# Designing a minibinder against a SWIM-type domain protein

The target was a SWIM-type domain-containing protein from Streptosporangium.

Target sequence: MKQIAELIGLEADRAAEATLVRGGELERSGAVQLVRFSPSLVTAEVDDGAAYVEFRVVDGVLRWYCTCAEGRSGALCAHCVATAQSVRRRTGGKASPGGSSTAASASTARIAL

Starting binder: SERIRMYLDEIRRQLNRHERDVMRNSSRRDQKRFRQVKRSFEAFDYFMRRHASSDREDKERLLNFIEFMLRLLRNPALREFLRERYRRVRND

Predicted starting complex, target first:
């Protein structure tokens, strides 16, 4: 778990400044729903389905993919940054007391699988 | 692989088959979600056809994307189709 989260964070921190700002805003607004969360794989639904994000570790190398227009070219887009920030929050410590009240609920969707 | 392409083709046909019904009989939110899922599917399909990886990795990727579609789509016929294909891919 720590390895994928560390790799995701390192890569996201290299994103362009505008992308970091946009991704941070998405994450703070509660737009990220982490779906799969394992040592080798993180997936997320971002912005009410506007994007699907995958981070995967293969042979120690991080790969990423997003279905948005920017992500189709292989770029680390704002949706990827938002997902990275959500992963950092989940793995980097305890929940902050003032956590967002708009966090996406996964309770209903999980049963449908 | 050829099997993955078959599944992608089936999903595309079902999305296209049910599009009119969704756009005529669903809420504006569900219509928007359908458009987003269809666009995401086209990006995913393009990626899967160009990116050569192991069959195990491709199956995992397809299963994860079907989960994404099921979280967002509300049309009952599409959901039933996707649940059945999820089981089939997993059991392959």
């Amino acid at each position: 778990m720590k390895q994928i989260a560390e790799l995701i964070g390192l890569e996201a921190d290299r994103a362009a400044e505008a992308t970091l700002v946009r991704g941070g805003e998405l994450e703070r607004s509660g737009a990220v729903q982490l779906v799969r969360f394992s040592p080798s794989l993180v997936t997320a639904e971002v912005d009410d389905g506007a994007a699907y994000v995958e981070f995967r570790v293969v042979d120690g190398v991080l790969r990423w993919y997003c279905t948005c227009a920017e992500g189709r070219s292989g770029a680390l887009c704002a949706h990827c940054v938002a997902t990275a920030q959500s992963v950092r929050r989940r793995t980097g410590g305890k929940a902050s007391p003032g956590g967002s009240s708009t966090a996406a609920s996964a309770s209903t969707a999980r049963i449908a699988l | 692989s050829e099997r993955i392409r078959m599944y992608l083709d089936e999903i595309r046909r079902q999305l296209n088959r049910h599009e009119r019904d969704v756009m005529r009989n669903s809420s504006r939110r569900d219509q928007k979600r359908f458009r987003q899922v269809k666009r995401s599917f086209e990006a995913f399909d393009y990626f899967m056809r160009r990116h050569a990886s192991s069959d195990r990795e491709d199956k995992e990727r397809l299963l994860n994307f079907i989960e994404f579609m099921l979280r967002l789509l509300r049309n009952p016929a599409l959901r039933e189709f996707l649940r059945e294909r999820y089981r089939r891919v997993r059991n392959d």

All structures and changes in binding described here were computed, with none measured experimentally.

## Round 1: Phe65Asp and Leu72His

With Phe65Asp and Leu72His in helix 3, the binder was predicted to bind far worse than the starting design, which remained the incumbent. Phe65 had rested against target Tyr52, and Leu72 against target Glu45 and Gly49. The variant could not be placed reliably, so its contacts were unknown. Losing hydrophobic packing was a likely cause, although the effects of the two substitutions could not be separated.

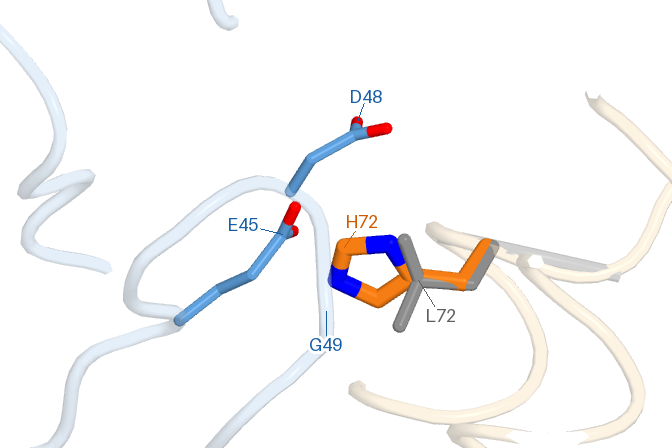
Leu72His, overlaid on the earlier pose near target Glu45, Asp48 and Gly49, with the old side chain gray, the new one orange and target residues blue. Only one of the repeated predictions is pictured each time, with dashes for its possible hydrogen bonds; only those that persist from model to model count as bonds in the text.

## Round 2: Ala43Asn

Ala43Asn, in helix 2, made predicted binding far stronger. Alanine had touched target Thr67 and formed a backbone hydrogen bond with target Tyr65. Asparagine packed against target Thr67 and Arg72, and hydrogen-bonded to both, in the case of Thr67 through its backbone. An amide can both donate and accept hydrogen bonds, which probably suited this spot between a target loop and helix. The variant became the incumbent.

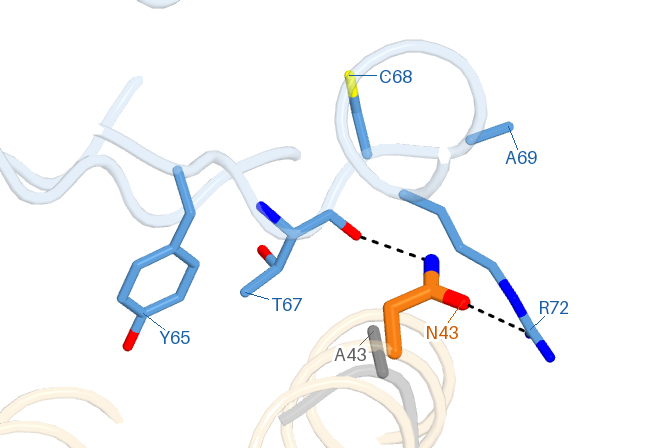
Ala43Asn with target Tyr65, Thr67 and Arg72.

## Round 3: Glu60Gln and Phe65Ser

The helix 3 pair Glu60Gln and Phe65Ser ranked far worse and was dropped. In the incumbent, Glu60 formed a salt bridge with target Arg56, and Phe65 now lay against target Thr67. No dependable arrangement of the new complex emerged. The binder had given up both a charge and an aromatic ring, and either loss could have contributed.

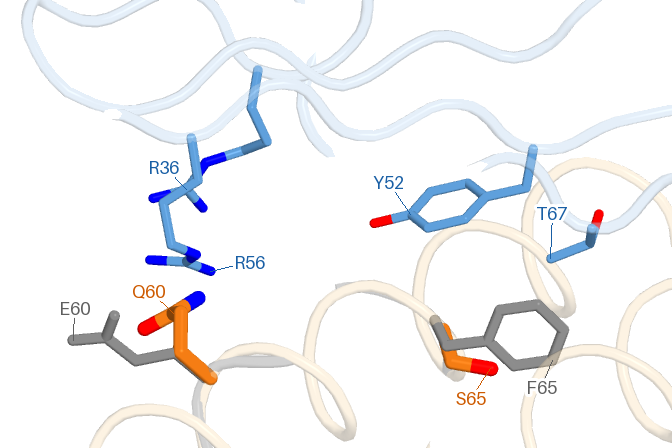
Glu60Gln and Phe65Ser, overlaid on the earlier pose near target Arg36, Tyr52, Arg56 and Thr67.

## Round 4: Tyr46Lys

After Tyr46Lys in helix 2, predicted affinity was lower. Tyrosine had packed against target Arg72, whereas lysine put a positive charge beside that arginine. Aromatic rings pair well with arginine's flat guanidinium group, so lost packing was a plausible cause, perhaps compounded by repulsion. The incumbent kept Tyr46.

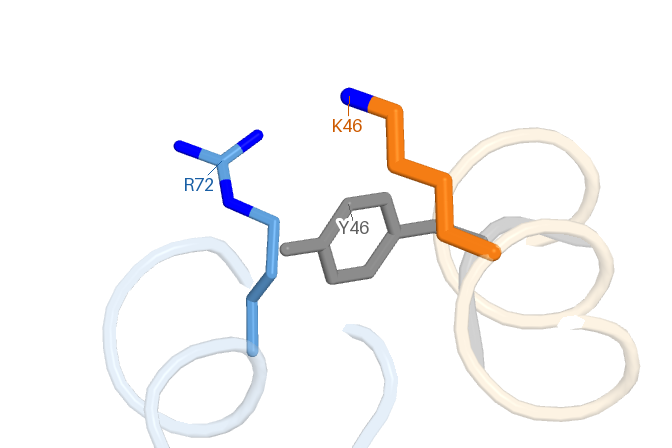
Tyr46Lys beside target Arg72.

## Round 5: Tyr46Glu and Phe47Tyr

Tyr46Glu and Phe47Tyr were combined in helix 2, and the modelled interface deteriorated. Glu46 replaced the packing against target Arg72 with a salt bridge, while Tyr47 lay against target Tyr65 as phenylalanine had. With neither charge helping at binder position 46, the ring seemed to matter more than electrostatics, though the added hydroxyl at 47 may also have carried a cost. Neither substitution was kept.

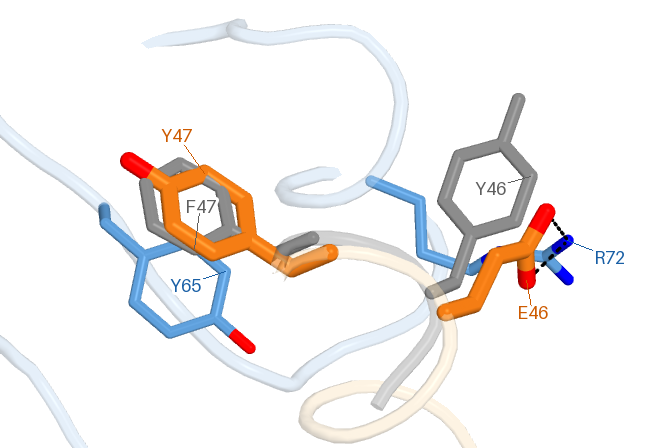
Tyr46Glu and Phe47Tyr with target Tyr65 and Arg72.

## Round 6: Arg39Lys

Arg39Lys, in helix 2, left predicted binding about the same. Neither side chain held a lasting contact with the target, and the positive charge was preserved, which probably explained the indifference. The incumbent retained Arg39.

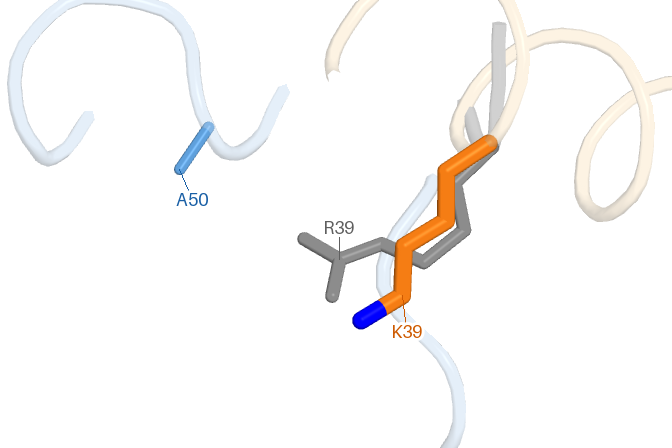
Arg39Lys near target Ala50.

## Round 7: Phe68Asp

The helix 3 variant Phe68Asp was predicted to bind far worse and was discarded. Phe68 had covered Glu45 and Tyr52 on the target's strands. The variant's placement was too uncertain to read contacts from, but aspartate would be expected to remove that broad packing surface and bring a negative charge close to target Glu45.

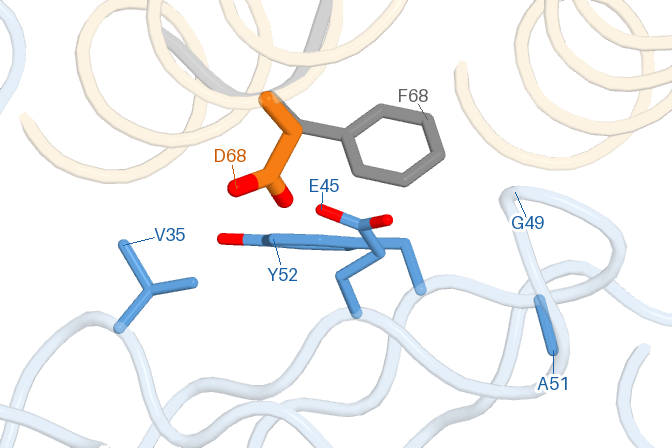
Phe68Asp, overlaid on the earlier pose near target Val35, Glu45 and Tyr52.

## Round 8: Glu67Trp

With Glu67Trp in helix 3, the design ranked about level with the incumbent, which stayed in place. Glutamate had packed against target Arg110 and formed a salt bridge with it, while tryptophan only grazed target Val35. The salt bridge therefore appeared dispensable, and the large ring found little to engage.

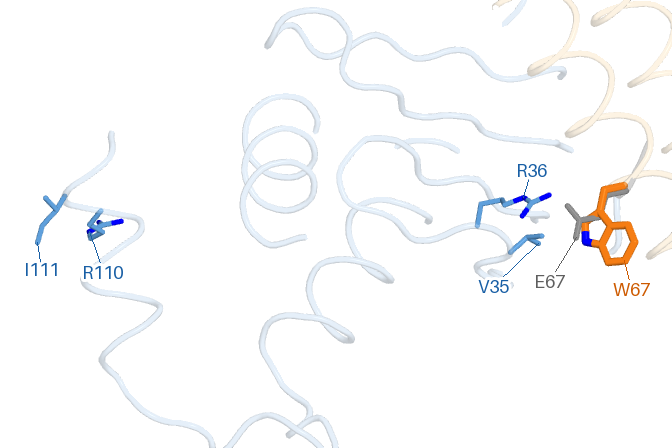
Glu67Trp with target Val35, Arg36, Arg110 and Ile111.

## Round 9: Phe68Val

Phe68Val, in helix 3, gave weaker predicted binding. Valine still touched target Glu45 and Tyr52 and also reached Val35. Elsewhere, binder Gln36 and Ser40 gained hydrogen bonds to the backbone of the target's Asp47–Gly49 loop, while binder Leu72 lost its contact with target Gly49. A small branched side chain probably filled this site less well than a flat ring, despite having more neighbours. Phe68 stayed.

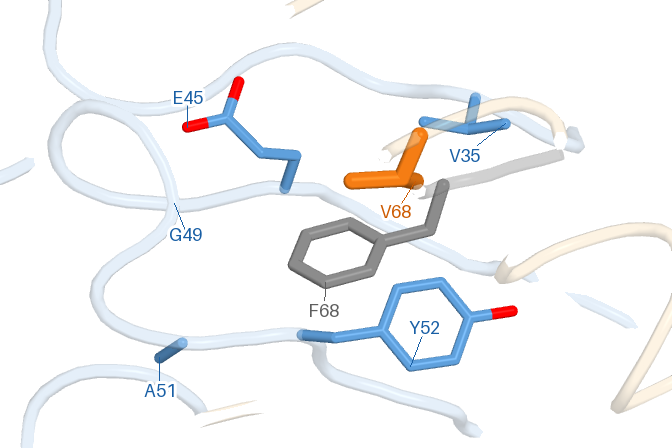
Phe68Val with target Val35, Glu45 and Tyr52.

## Round 10: Arg5Tyr and Ala52Pro

With Arg5Tyr in helix 1 and Ala52Pro in the loop between helices 2 and 3, predicted affinity was higher. Neither position made a steady target contact before or after, but binder Ser53 gained a hydrogen bond to target Arg63. Proline restricts the backbone and may have settled its neighbour into place, although the gain could not be assigned to either substitution alone. Both were carried into the new incumbent.

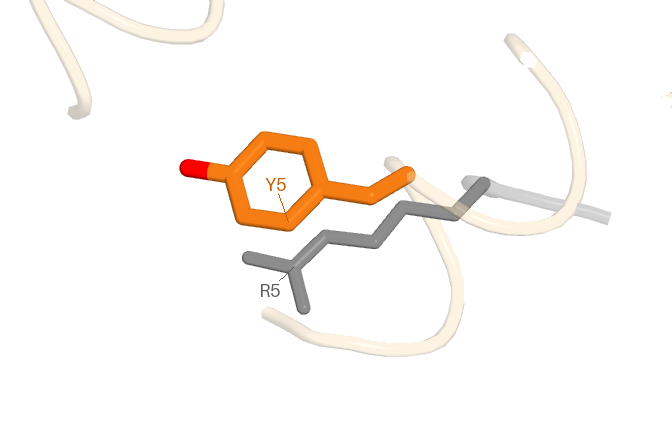
Arg5Tyr, with no target residue close enough to be drawn.

## Round 11: Glu67Leu and Phe68Val

Glu67Leu and Phe68Val, both in helix 3, ranked worse together and were not kept. Glu67, which in this incumbent formed a salt bridge with target Arg36, gave way to a leucine against target Ile111. Val68 kept the ring's partners, target Glu45 and Tyr52. The binder also shifted, losing hydrogen bonds from its Ser53 and Asn64 to target Arg63 and Glu54, respectively. Since Phe68Val alone had already lowered predicted affinity, it was the likelier cause.

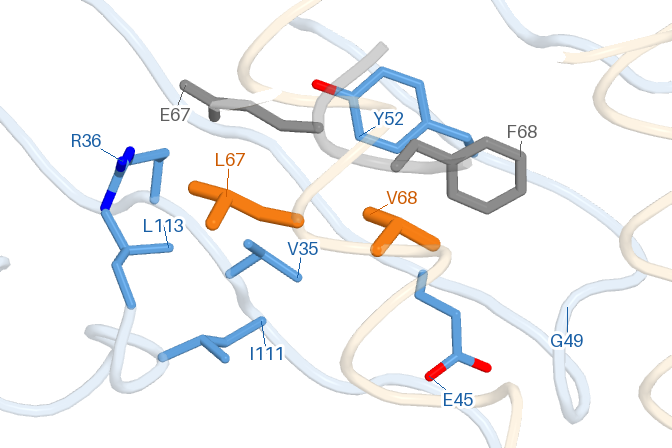
Glu67Leu and Phe68Val with target Arg36, Glu45, Tyr52 and Ile111.

## Round 12: Leu70Ile

Leu70Ile, in helix 3, made no appreciable difference to predicted affinity. Leucine had no stable target partner in the incumbent, whereas isoleucine touched target Ile111. Contact with this residue near the end of the target chain had come and gone in earlier variants, and it seemed to contribute little. Leu70 was retained.

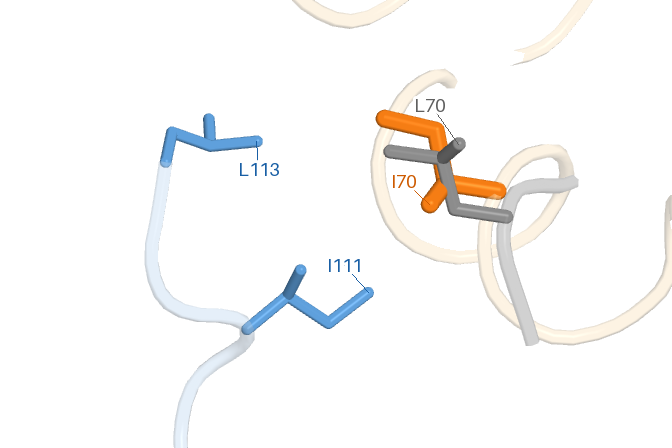
Leu70Ile near target Ile111 and Leu113.

## Round 13: Phe65Ala

When Phe65Ala was made in helix 3, the modelled interface deteriorated. The ring had packed against target Thr67, but alanine made no persistent contact, and binder Ser53 lost its hydrogen bond to target Arg63. This single substitution suggested that the bulk of Phe65 mattered, and that its removal had contributed to the outcomes of rounds 1 and 3. The incumbent was unchanged.

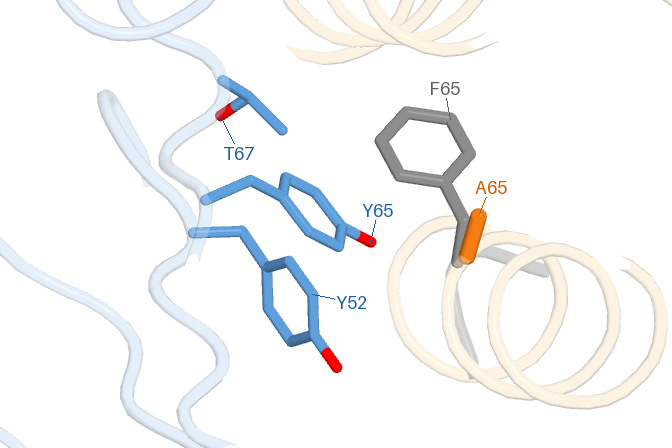
Phe65Ala with target Tyr52, Tyr65 and Thr67.

## Round 14: Gln36Leu

The helix 2 variant Gln36Leu was predicted to bind about as well as the incumbent. Both side chains leaned against target Ala50, so this small patch apparently accepted a polar or a hydrophobic partner. Gln36 remained.

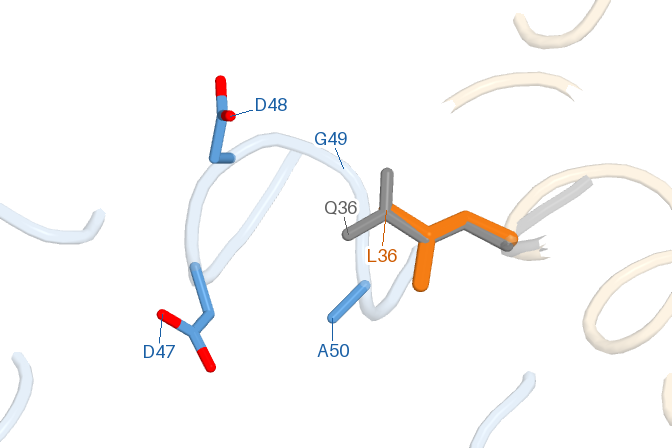
Gln36Leu beside target Asp47, Asp48, Gly49 and Ala50.

## Round 15: Ser40Phe and Arg90Phe

Ser40Phe in helix 2, together with Arg90Phe in helix 4, made predicted binding far weaker, and both were rejected. Ser40 had touched and hydrogen-bonded to target Thr67. Phenylalanine lost that bond and spread across target Gly49, Ala50, Ala51 and Thr67, while binder Gln36 and Arg71 lost their packing against target Ala50 and Glu45, respectively. Binder position 90 had no steady target contact in either form. Crowding at position 40 was the natural inference, but an effect of Arg90Phe could not be excluded.

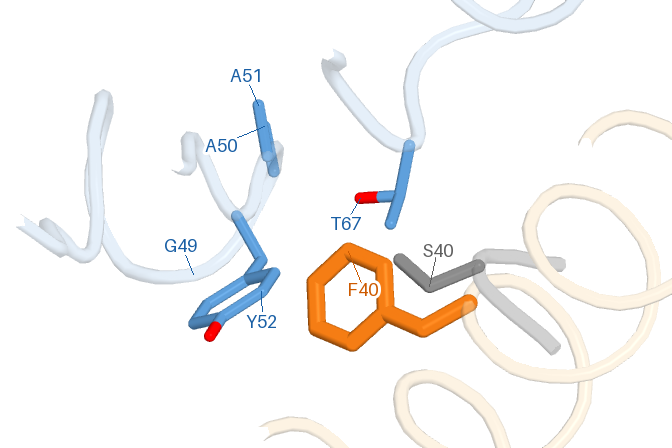
Ser40Phe with target Gly49, Ala50, Ala51, Tyr52 and Thr67.

## Round 16: Glu60Tyr and Glu67Met

Glu60Tyr and Glu67Met, in helix 3, left the ranking essentially unchanged and were not adopted. The glutamates had formed salt bridges with target Arg56 and Arg36, respectively. Tyr60 merely brushed Arg56, and Met67 lay against target Ile111 and Leu113. Either those bridges were worth little or the new packing offset their loss. This also pointed to Phe65Ser as the more probable source of trouble in round 3.

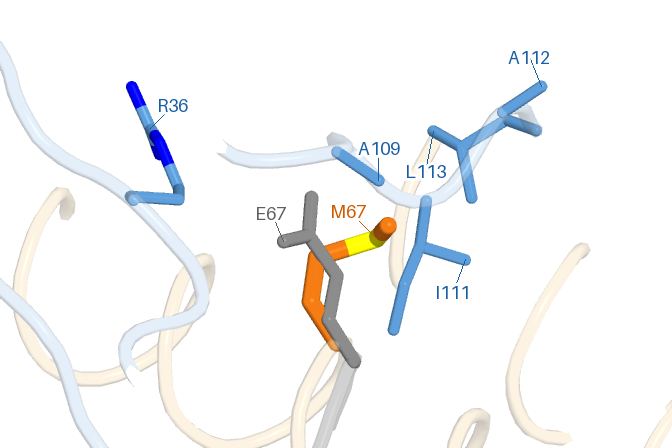
Glu67Met with target Arg36, Ile111 and Leu113.

## The resulting design

The best design overall was the incumbent from round 10, carrying Arg5Tyr, Ala43Asn and Ala52Pro. It ranked far better than the starting binder, and its interface was predicted with confidence.

Final binder: SERIYMYLDEIRRQLNRHERDVMRNSSRRDQKRFRQVKRSFENFDYFMRRHPSSDREDKERLLNFIEFMLRLLRNPALREFLRERYRRVRND

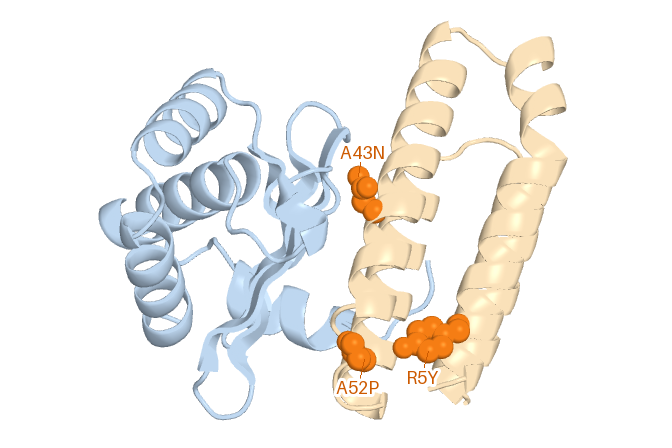
The whole final complex, with the target pale blue, the binder pale orange and side chains that differ from the start as orange spheres.

## What this target wants from a binder

The predictions favored an interface built on binder helices 2 and 3, combining compact polar residues with aromatic packing. On helix 2, the clearest preference was for asparagine at 43, hydrogen-bonding to target Arg72 and the backbone of Thr67. Tyrosine was favored at 46, against target Arg72. A small hydrogen-bonding serine at 40, beside target Thr67, and phenylalanine at 47, against target Tyr65, also appeared suitable, though each was changed only as part of a pair.

On helix 3, the predictions favored phenylalanine at both 65, against target Thr67, and 68, over target Glu45 and Tyr52. Binder Tyr5 and Pro52 helped as a pair without steady target contacts of their own. Binder positions 36, 39, 60, 67 and 70 each tolerated at least one replacement without gain.

The changes to avoid, according to these predictions, were shrinking the rings at binder positions 65 and 68, especially to small polar or acidic residues, exchanging the ring at 46 for a charge, and probably adding bulk at 40.